Target, a response regulatory domain-containing protein from Azospirillum: MADILVVDDDPVSLSIVTKILEKEGNTVTGCTDARVAIESLTFHEFDLLVTDLIMPEHDGFEVIQVAKNLRPDLRIIVLSGIDERVPPELTMQALTKLGVARMVRKPIKPTILASEVLAVLIAG

Starting binder, a nanobody: QLQLVESGGGLVQAGGSLRLSCTASGSTYVMGWFRQGPGKEREFVAYISYFTGETYYADSVKGRFTISRDNAKNTLYLQMNSLKSEDTAVYYCAALTTEEGYRLVWGKGTRVTVSS

Predicted structure:
């Protein structure tokens, strides 16, 4: 059982991820706007950040940077779609430099997301 | 350089009310209130979203405290009603600034003492 912040600018995707994580007994706060997510990170403690990188520019990376500045102990999972414009290894190199724990590929499979979340929470 | 100045603290009897204010001297992103009681860790009280106007409260103050913000005056308020001895604390204003990479700035605090 954990307090999870989920950031995804697509409301359908946000709803799907939220429902998966809530079914596993977690408390989920969902945000479609990276700036609102930053506000939430400022005033609330979370065990885990789950964020999408699909933002047109650095919105997903910006949320990660701010989150690690404010909460160095926060664990982070990134949701990555199939996007041929950026090679996966370059994306993972950038995420590793930011301290991201895991990357989960879209489309989201509920059992995979649930197991990755559990693994990240236990490891820590 | 963002500065936060709190005011409105004082001594009040249980069941009474106080209104705290916090004026910011510069641009702020989001503002909120924390408090630290005697022998306790600093704890969240309330914040108001700059972008949506939604308000969020700690469970211990829900229904008794009301946060609001006057953007024109760059001032954050906390209306505290039905005060209890457990509300005795130093109340801190906090704001997120973006001027030197997202950083949380604190005021000096204003003391609230609730007596029976």
């Amino acid at each position: 059982m954990a307090d999870i912040l989920v950031v995804d600018d697509d409301p359908v995707s946000l709803s799907i991820v939220t429902k998966i994580l809530e079914k596993e007994g977690n408390t989920v706060t969902g945000c479609t706007d990276a700036r609102v997510a930053i506000e939430s990170l400022t005033f609330h403690e979370f065990d885990l950040l789950v964020t999408d990188l699909i933002m047109p520019e650095h919105d997903g990376f910006e949320v990660i940077q701010v989150a690690k500045n404010l909460r160095p102990d926060l664990r982070i999972i990134v949701l990555s779609g199939i996007d041929e414009r950026v090679p996966p290894e370059l994306t993972m190199q950038a995420l590793t430099k930011l301290g991201v724990a895991r990357m989960v590929r879209k489309p989201i499979k509920p059992t995979i997301l649930a197991s990755e979340v559990l693994a990240v929470l236990i490891a820590g | 350089q963002l500065q936060l100045v709190e005011s409105g603290g004082g001594l009040v009897q249980a069941g009474g009310s106080l209104r705290l204010s916090c004026t910011a001297s510069g641009s702020t992103y989001v503002m909120g209130w924390f408090r630290q009681g005697p022998g306790k860790e600093r704890e969240f009280v309330a914040y108001i979203s700059y972008f949506t106007g939604e308000t969020y409260y700690a469970d211990s103050v829900k229904g008794r405290f009301t946060i609001s913000r006057d953007n024109a005056k760059n001032t954050l308020y906390l209306q505290m009603n039905s005060l209890k001895s457990e509300d005795t604390a130093v109340y801190y204003c906090a704001a997120l600034t973006t001027e030197e990479g997202y950083r949380l700035v604190w005021g000096k605090g204003t003391r609230v003492t609730v007596s029976s």

The site is a mostly helical patch of the target. One stretch presents Arg35, Ile38, Glu39, Thr42 and Phe43, followed by His44 in a loop, and another presents Glu62, Gln65, Val66, Asn69 and Leu70. All structures and effects on binding here are computed, not measured in a laboratory. Numbering is sequential along each chain and follows no antibody scheme.

In the starting nanobody, Phe34, Phe44 and Tyr47 gather around target Phe43, while Ser49 and the backbone of Tyr50 hydrogen-bond to target Glu39. Each candidate is made from the incumbent, the best design so far, and compared with it.

What happens if the binder takes tyrosine 29 to glutamine, glycine 32 to tyrosine, tyrosine 47 to phenylalanine and tyrosine 56 to leucine?

Prediction: The candidate ranks far worse. In the incumbent, Tyr29 lies against target Arg35, Ile38 and Glu39, and Gly32 grazes target Phe43. Losing one ring and crowding in another could both hurt, but the candidate cannot be placed reliably enough to tell.

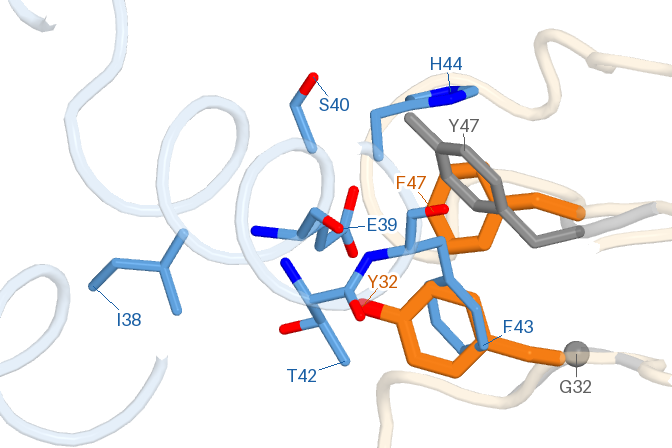
Tyrosine 47 to phenylalanine and glycine 32 to tyrosine are overlaid on the incumbent's pose, with old side chains gray, new ones orange and target residues, including Phe43 and His44, blue. Only one of the repeated predictions is pictured each time, with dashes for its possible hydrogen bonds; the description keeps to bonds found in a majority of the models.

How does tyrosine 102 to asparagine fare alone?

Prediction: Predicted binding is reduced. Binder Tyr102 hydrogen-bonds to target Glu62 and rests against Val66. Asparagine can also form hydrogen bonds but probably lacks the reach and surface to do both jobs, although its own contacts are uncertain.

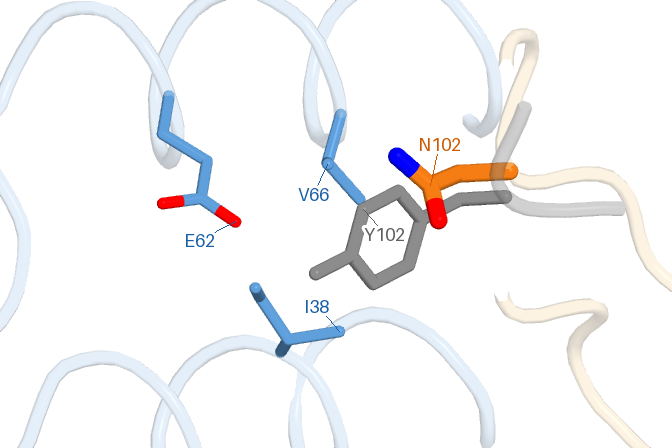
Tyrosine 102 to asparagine appears beside target Ile38, Glu62 and Val66.

What about glycine 32 to isoleucine, serine 49 to threonine and tyrosine 102 to histidine?

Prediction: This set is predicted to destabilize the complex greatly. No dependable pose emerges. The mutations add bulk near target Phe43 and alter the hydrogen-bond partners of target Glu39 and Glu62, so any of them could be responsible.

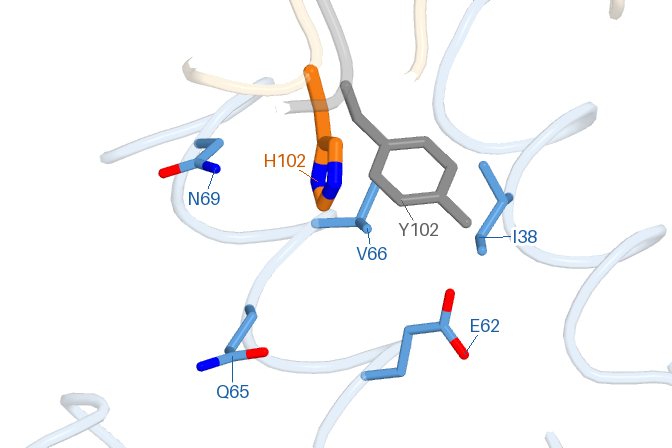
Tyrosine 102 to histidine is overlaid on the incumbent's pose near target Glu62, Val66 and Asn69.

What does glycine 32 to phenylalanine do by itself?

Prediction: It ranks far worse. Binder Gly32 only brushes target Phe43, and a ring might seem a natural partner, yet the candidate has no convincing placement. Glycine's lack of a side chain may be what leaves room for the target's ring.

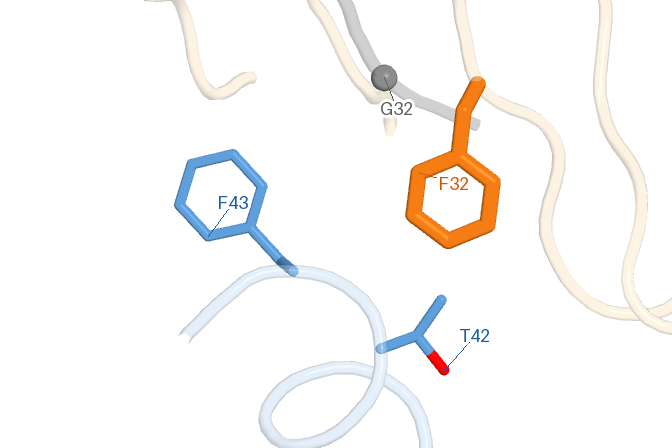
Glycine 32 to phenylalanine is shown with target Thr42 and Phe43.

Where do tyrosine 29 to glutamate, valine 30 to tyrosine, tyrosine 47 to asparagine and leucine 104 to tyrosine lead?

Prediction: Predicted binding is essentially unchanged, and the incumbent stays. Binder Glu29 gives up the old ring's packing, while Tyr30 trades target Thr42 for Ile38. Binder Asn47 still meets target Phe43 and now hydrogen-bonds to His44. Binder Tyr104, whose predecessor hardly reaches the target, lies against Thr42 and Leu70 and hydrogen-bonds to Arg71 and the Thr42 backbone. Gains and losses plausibly cancel.

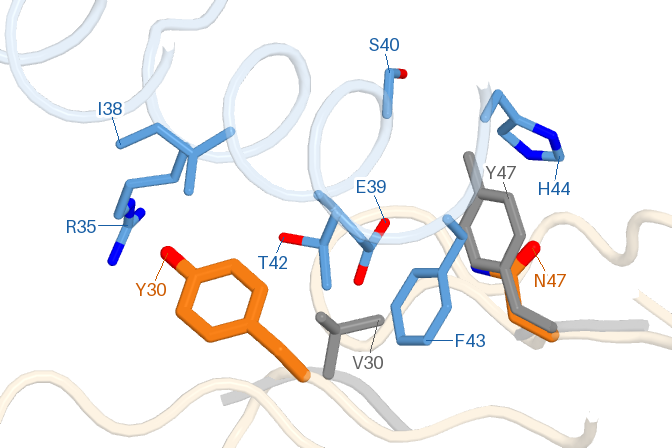
Valine 30 to tyrosine and tyrosine 47 to asparagine appear with target Ile38, Glu39, Phe43 and His44.

What if tyrosine 29 to glutamate comes with valine 30 to histidine, leucine 96 to tryptophan and tyrosine 102 to phenylalanine?

Prediction: Predicted binding falls sharply. The pose is unresolved, but phenylalanine lacks the hydroxyl that can bond to target Glu62, and tryptophan may be too large where binder Leu96 meets target Leu70.

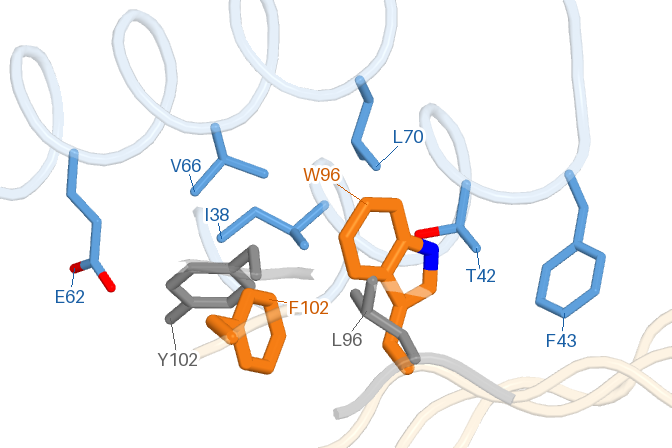
Tyrosine 102 to phenylalanine and leucine 96 to tryptophan are overlaid on the incumbent's pose near target Glu62, Val66 and Leu70.

How do valine 30 to isoleucine, tyrosine 47 to isoleucine, tyrosine 50 to phenylalanine and tyrosine 102 to phenylalanine compare?

Prediction: Together they rank far worse. The binder loses a ring beside target Phe43 and His44, along with the hydroxyl facing Glu62. Without a trustworthy pose, these remain possible causes only.

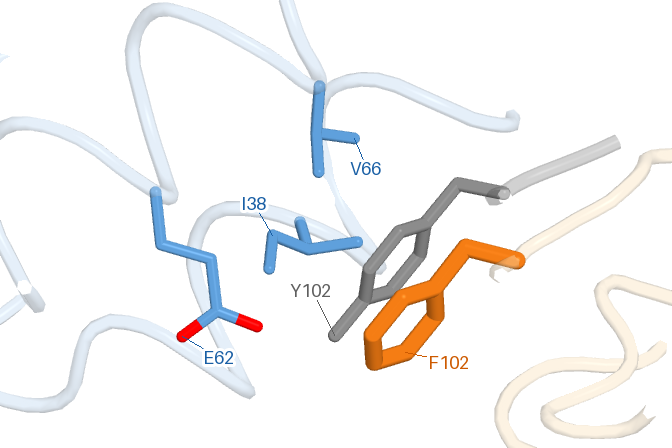
Tyrosine 102 to phenylalanine is superimposed on the incumbent's pose beside target Ile38, Glu62 and Val66.

And glycine 32 to isoleucine, tyrosine 50 to lysine and tyrosine 102 to histidine?

Prediction: Predicted binding is greatly reduced. The new contacts cannot be assigned. Every candidate that replaces binder Gly32 has fared badly, which fits crowding at target Phe43, though only phenylalanine is tested alone.

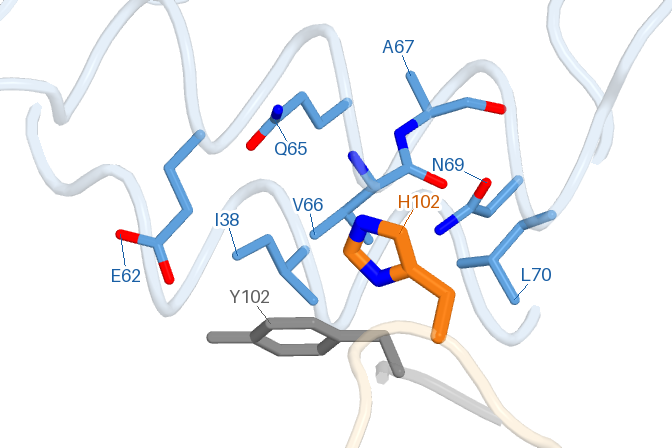
Tyrosine 102 to histidine is laid onto the incumbent's pose among target Glu62, Val66, Asn69 and Leu70.

What follows from tyrosine 29 to phenylalanine alone?

Prediction: The candidate ranks worse. It keeps the ring that meets target Arg35, Ile38 and Glu39, yet its placement becomes uncertain. The hydroxyl seems to matter, for reasons the contacts do not show.

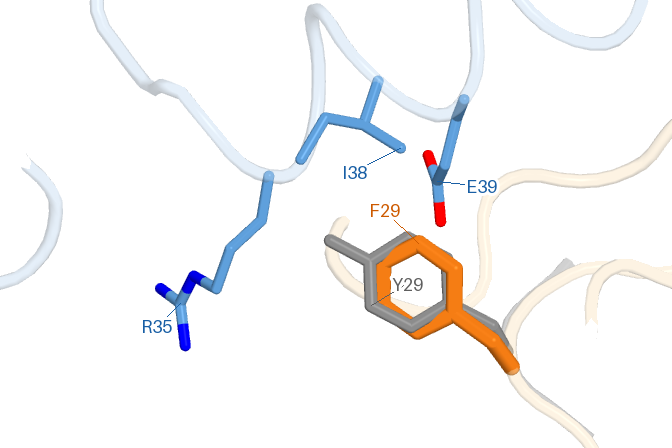
Tyrosine 29 to phenylalanine is shown against target Arg35, Ile38 and Glu39.

What comes of threonine 52 to aspartate, glycine 53 to asparagine, threonine 98 to serine and tyrosine 102 to tryptophan?

Prediction: Predicted binding is improved, and this candidate becomes the incumbent. Binder Trp102 gives up the hydrogen bond to target Glu62 and instead lies across Glu62, Val66 and Asn69. Binder position 52 still only skims target Val36, and positions 53 and 98 make no lasting contact. The broader ring is therefore the likeliest contributor, although it is not isolated.

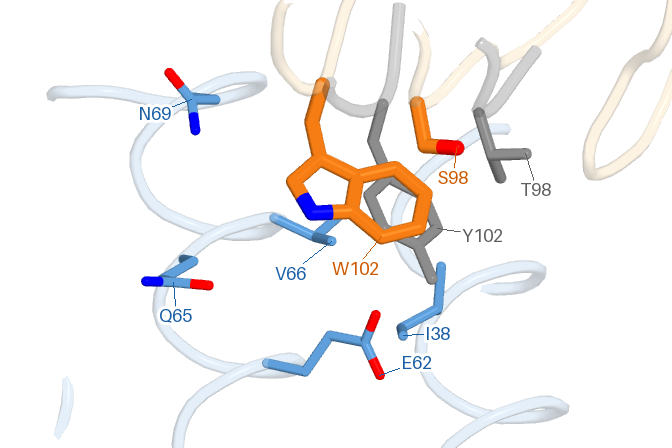
Tyrosine 102 to tryptophan and threonine 98 to serine appear with target Glu62, Val66 and Asn69.

From there, what do valine 30 to alanine, aspartate 52 to threonine and serine 98 to threonine do?

Prediction: They are predicted to stabilize the complex, and all are carried forward. Two restore starting residues that have little or no target contact. Binder Ala30 keeps target Phe43 but lets go of Glu39 and Thr42. Elsewhere, binder Trp102 gains target Ile38, and binder Tyr47 loses a contact with target Glu39. A smaller side chain may let the surfaces settle together differently.

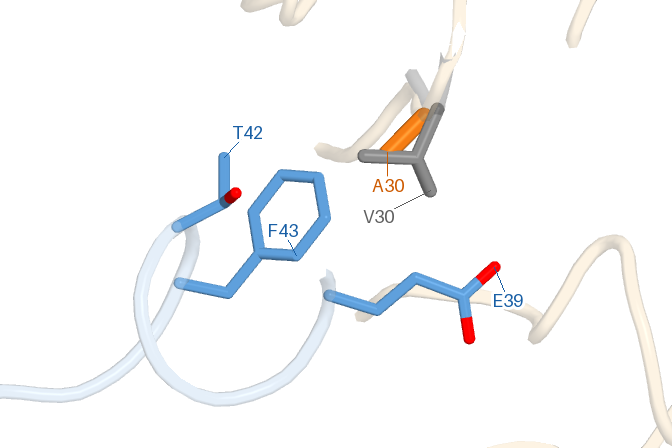
Valine 30 to alanine is shown beside target Glu39, Thr42 and Phe43.

How does the binder respond to alanine 30 to phenylalanine, tyrosine 50 to arginine, asparagine 53 to glycine and arginine 103 to tyrosine?

Prediction: It ranks far worse. No reliable arrangement is found. A ring replacing Ala30 might crowd target Phe43, but tyrosine is tolerated there in an earlier combination, so size alone is not a sufficient explanation.

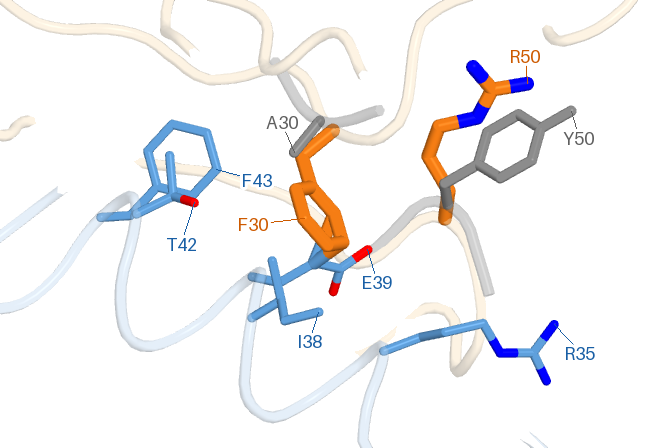
Alanine 30 to phenylalanine and tyrosine 50 to arginine appear near target Arg35, Glu39 and Phe43.

What of tyrosine 29 to phenylalanine, tyrosine 47 to phenylalanine, serine 49 to glutamate and leucine 104 to isoleucine?

Prediction: Strong destabilization of the complex is predicted. Binder Ser49 hydrogen-bonds to target Glu39, so glutamate would bring like charges together. With the pose in doubt, that repulsion is an inference, and the mutation at position 29 is already unfavorable alone.

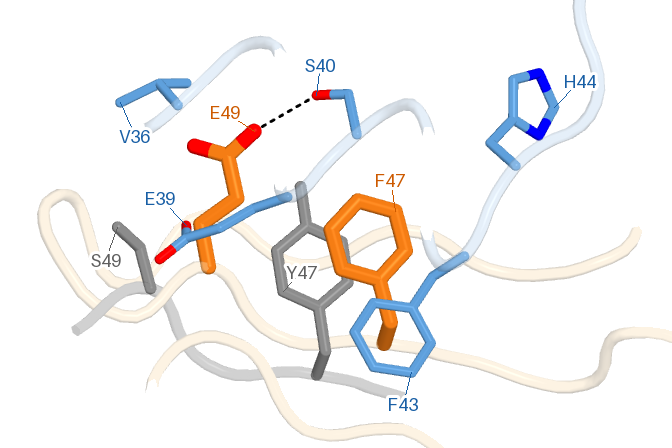
Tyrosine 47 to phenylalanine and serine 49 to glutamate are drawn with target Glu39, Phe43 and His44.

What happens with tyrosine 50 to arginine on its own?

Prediction: The candidate ranks better and takes over as incumbent. The hydrogen bond to target Glu39 persists, since it uses the binder's backbone. The contacts do not explain the gain, though a positive charge may suit the neighboring glutamate. A mutation can thus be favorable even after appearing in an unfavorable combination.

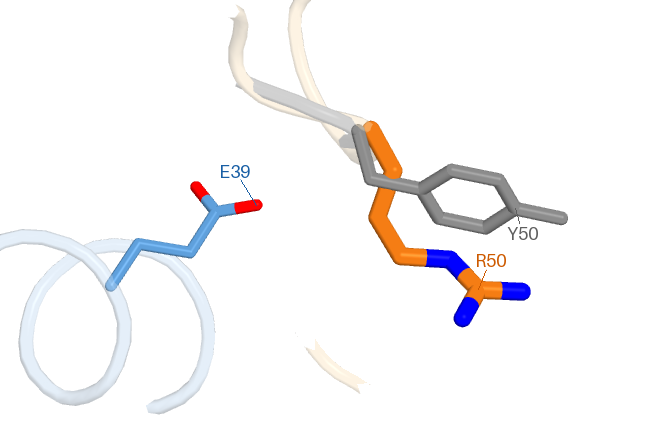
Tyrosine 50 to arginine is shown with target Glu39.

How about tyrosine 29 to arginine, alanine 30 to arginine, leucine 96 to phenylalanine and glycine 101 to aspartate?

Prediction: Predicted binding drops steeply. Binder Tyr29 rests on target Arg35 and Ile38, and binder Ala30 on target Phe43. Long, positive side chains could repel Arg35 or disturb this packing, but there is no firm pose to confirm it.

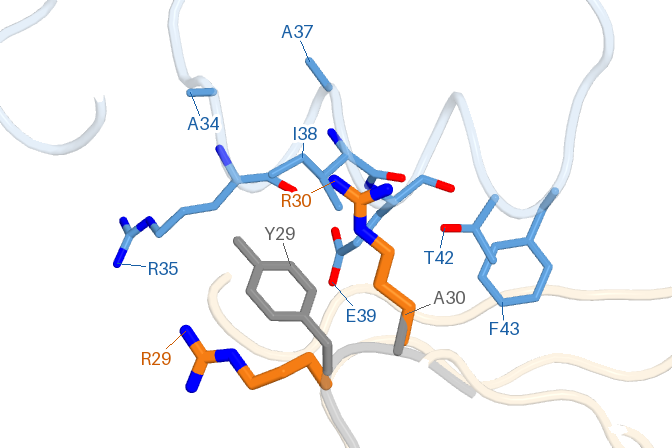
Alanine 30 to arginine and tyrosine 29 to arginine are overlaid on the incumbent's pose near target Arg35, Glu39 and Phe43.

What results from tyrosine 29 to tryptophan, serine 49 to alanine, phenylalanine 51 to tryptophan and arginine 103 to tyrosine?

Prediction: This combination ranks far worse. Alanine cannot supply serine's side-chain hydrogen bond to target Glu39, and both rings beside target Arg35 grow larger. The uncertain geometry leaves open which matters more.

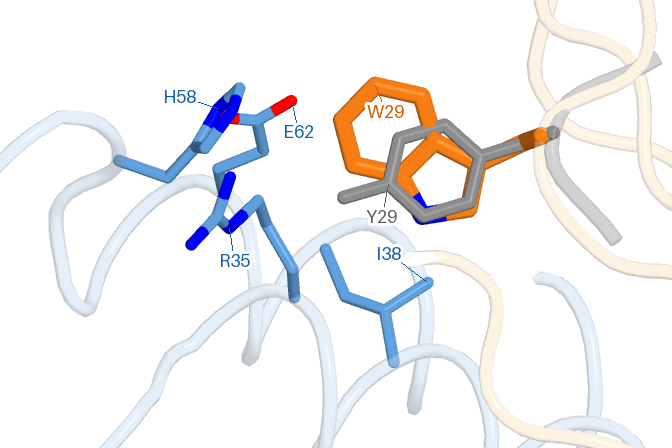
Tyrosine 29 to tryptophan appears with target Arg35, Ile38, His58 and Glu62.

And tyrosine 47 to tryptophan, phenylalanine 51 to glutamine and arginine 103 to tryptophan?

Prediction: These mutations are predicted to destabilize the complex severely. The candidate has no well-defined placement. Tryptophan may fit poorly where binder Tyr47 meets target Phe43 and His44, while glutamine removes the ring lying against target Arg35 and Glu39.

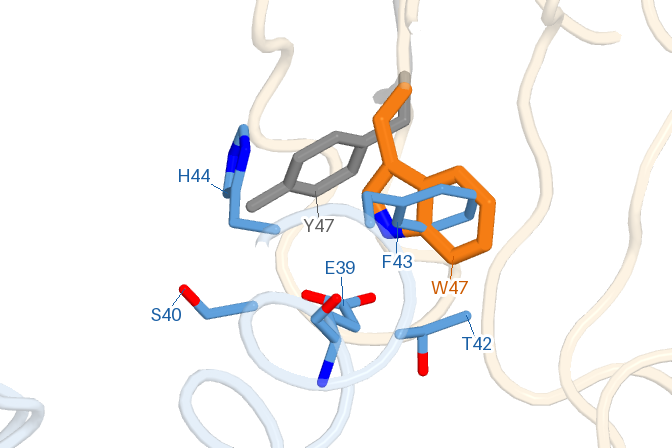
Tyrosine 47 to tryptophan is superimposed on the incumbent's pose near target Glu39, Phe43 and His44.

The best design overall carries valine 30 to alanine, tyrosine 50 to arginine, glycine 53 to asparagine and tyrosine 102 to tryptophan. It ranks far better than the start, and its interface is predicted with moderate confidence.

Its sequence: QLQLVESGGGLVQAGGSLRLSCTASGSTYAMGWFRQGPGKEREFVAYISRFTNETYYADSVKGRFTISRDNAKNTLYLQMNSLKSEDTAVYYCAALTTEEGWRLVWGKGTRVTVSS

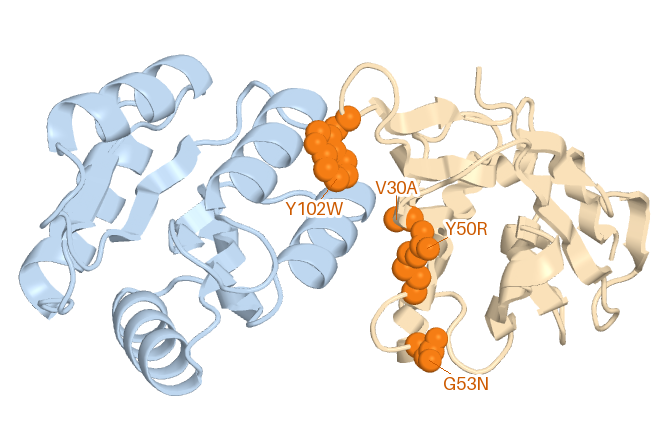
The whole complex shows the target in pale blue and the binder in pale orange, with side chains that differ from the start as orange spheres.

What, then, does this target want from a binder? The predictions favor an aromatic surround for target Phe43, formed by binder Phe34, Phe44 and Tyr47, with Gly32 apparently leaving room. The best design has a small alanine at position 30, though tyrosine there and asparagine at 47 are tolerated in one combination. At target Glu39, the predictions favor hydrogen bonds from binder Ser49 and the backbone of position 50, where arginine outranks tyrosine.

Around these, the favored design keeps Tyr29 and Phe51 against target Arg35, and Leu96 against target Leu70. Its broad Trp102 ring spans target Ile38, Glu62, Gln65, Val66 and Asn69. The clearest things to avoid in the binder are bulk at position 32, a short polar side chain at 102 and loss of the Tyr29 hydroxyl. Replacing Ser49, Phe51 or Leu96 also looks unfavorable, although that evidence comes only from combined mutations.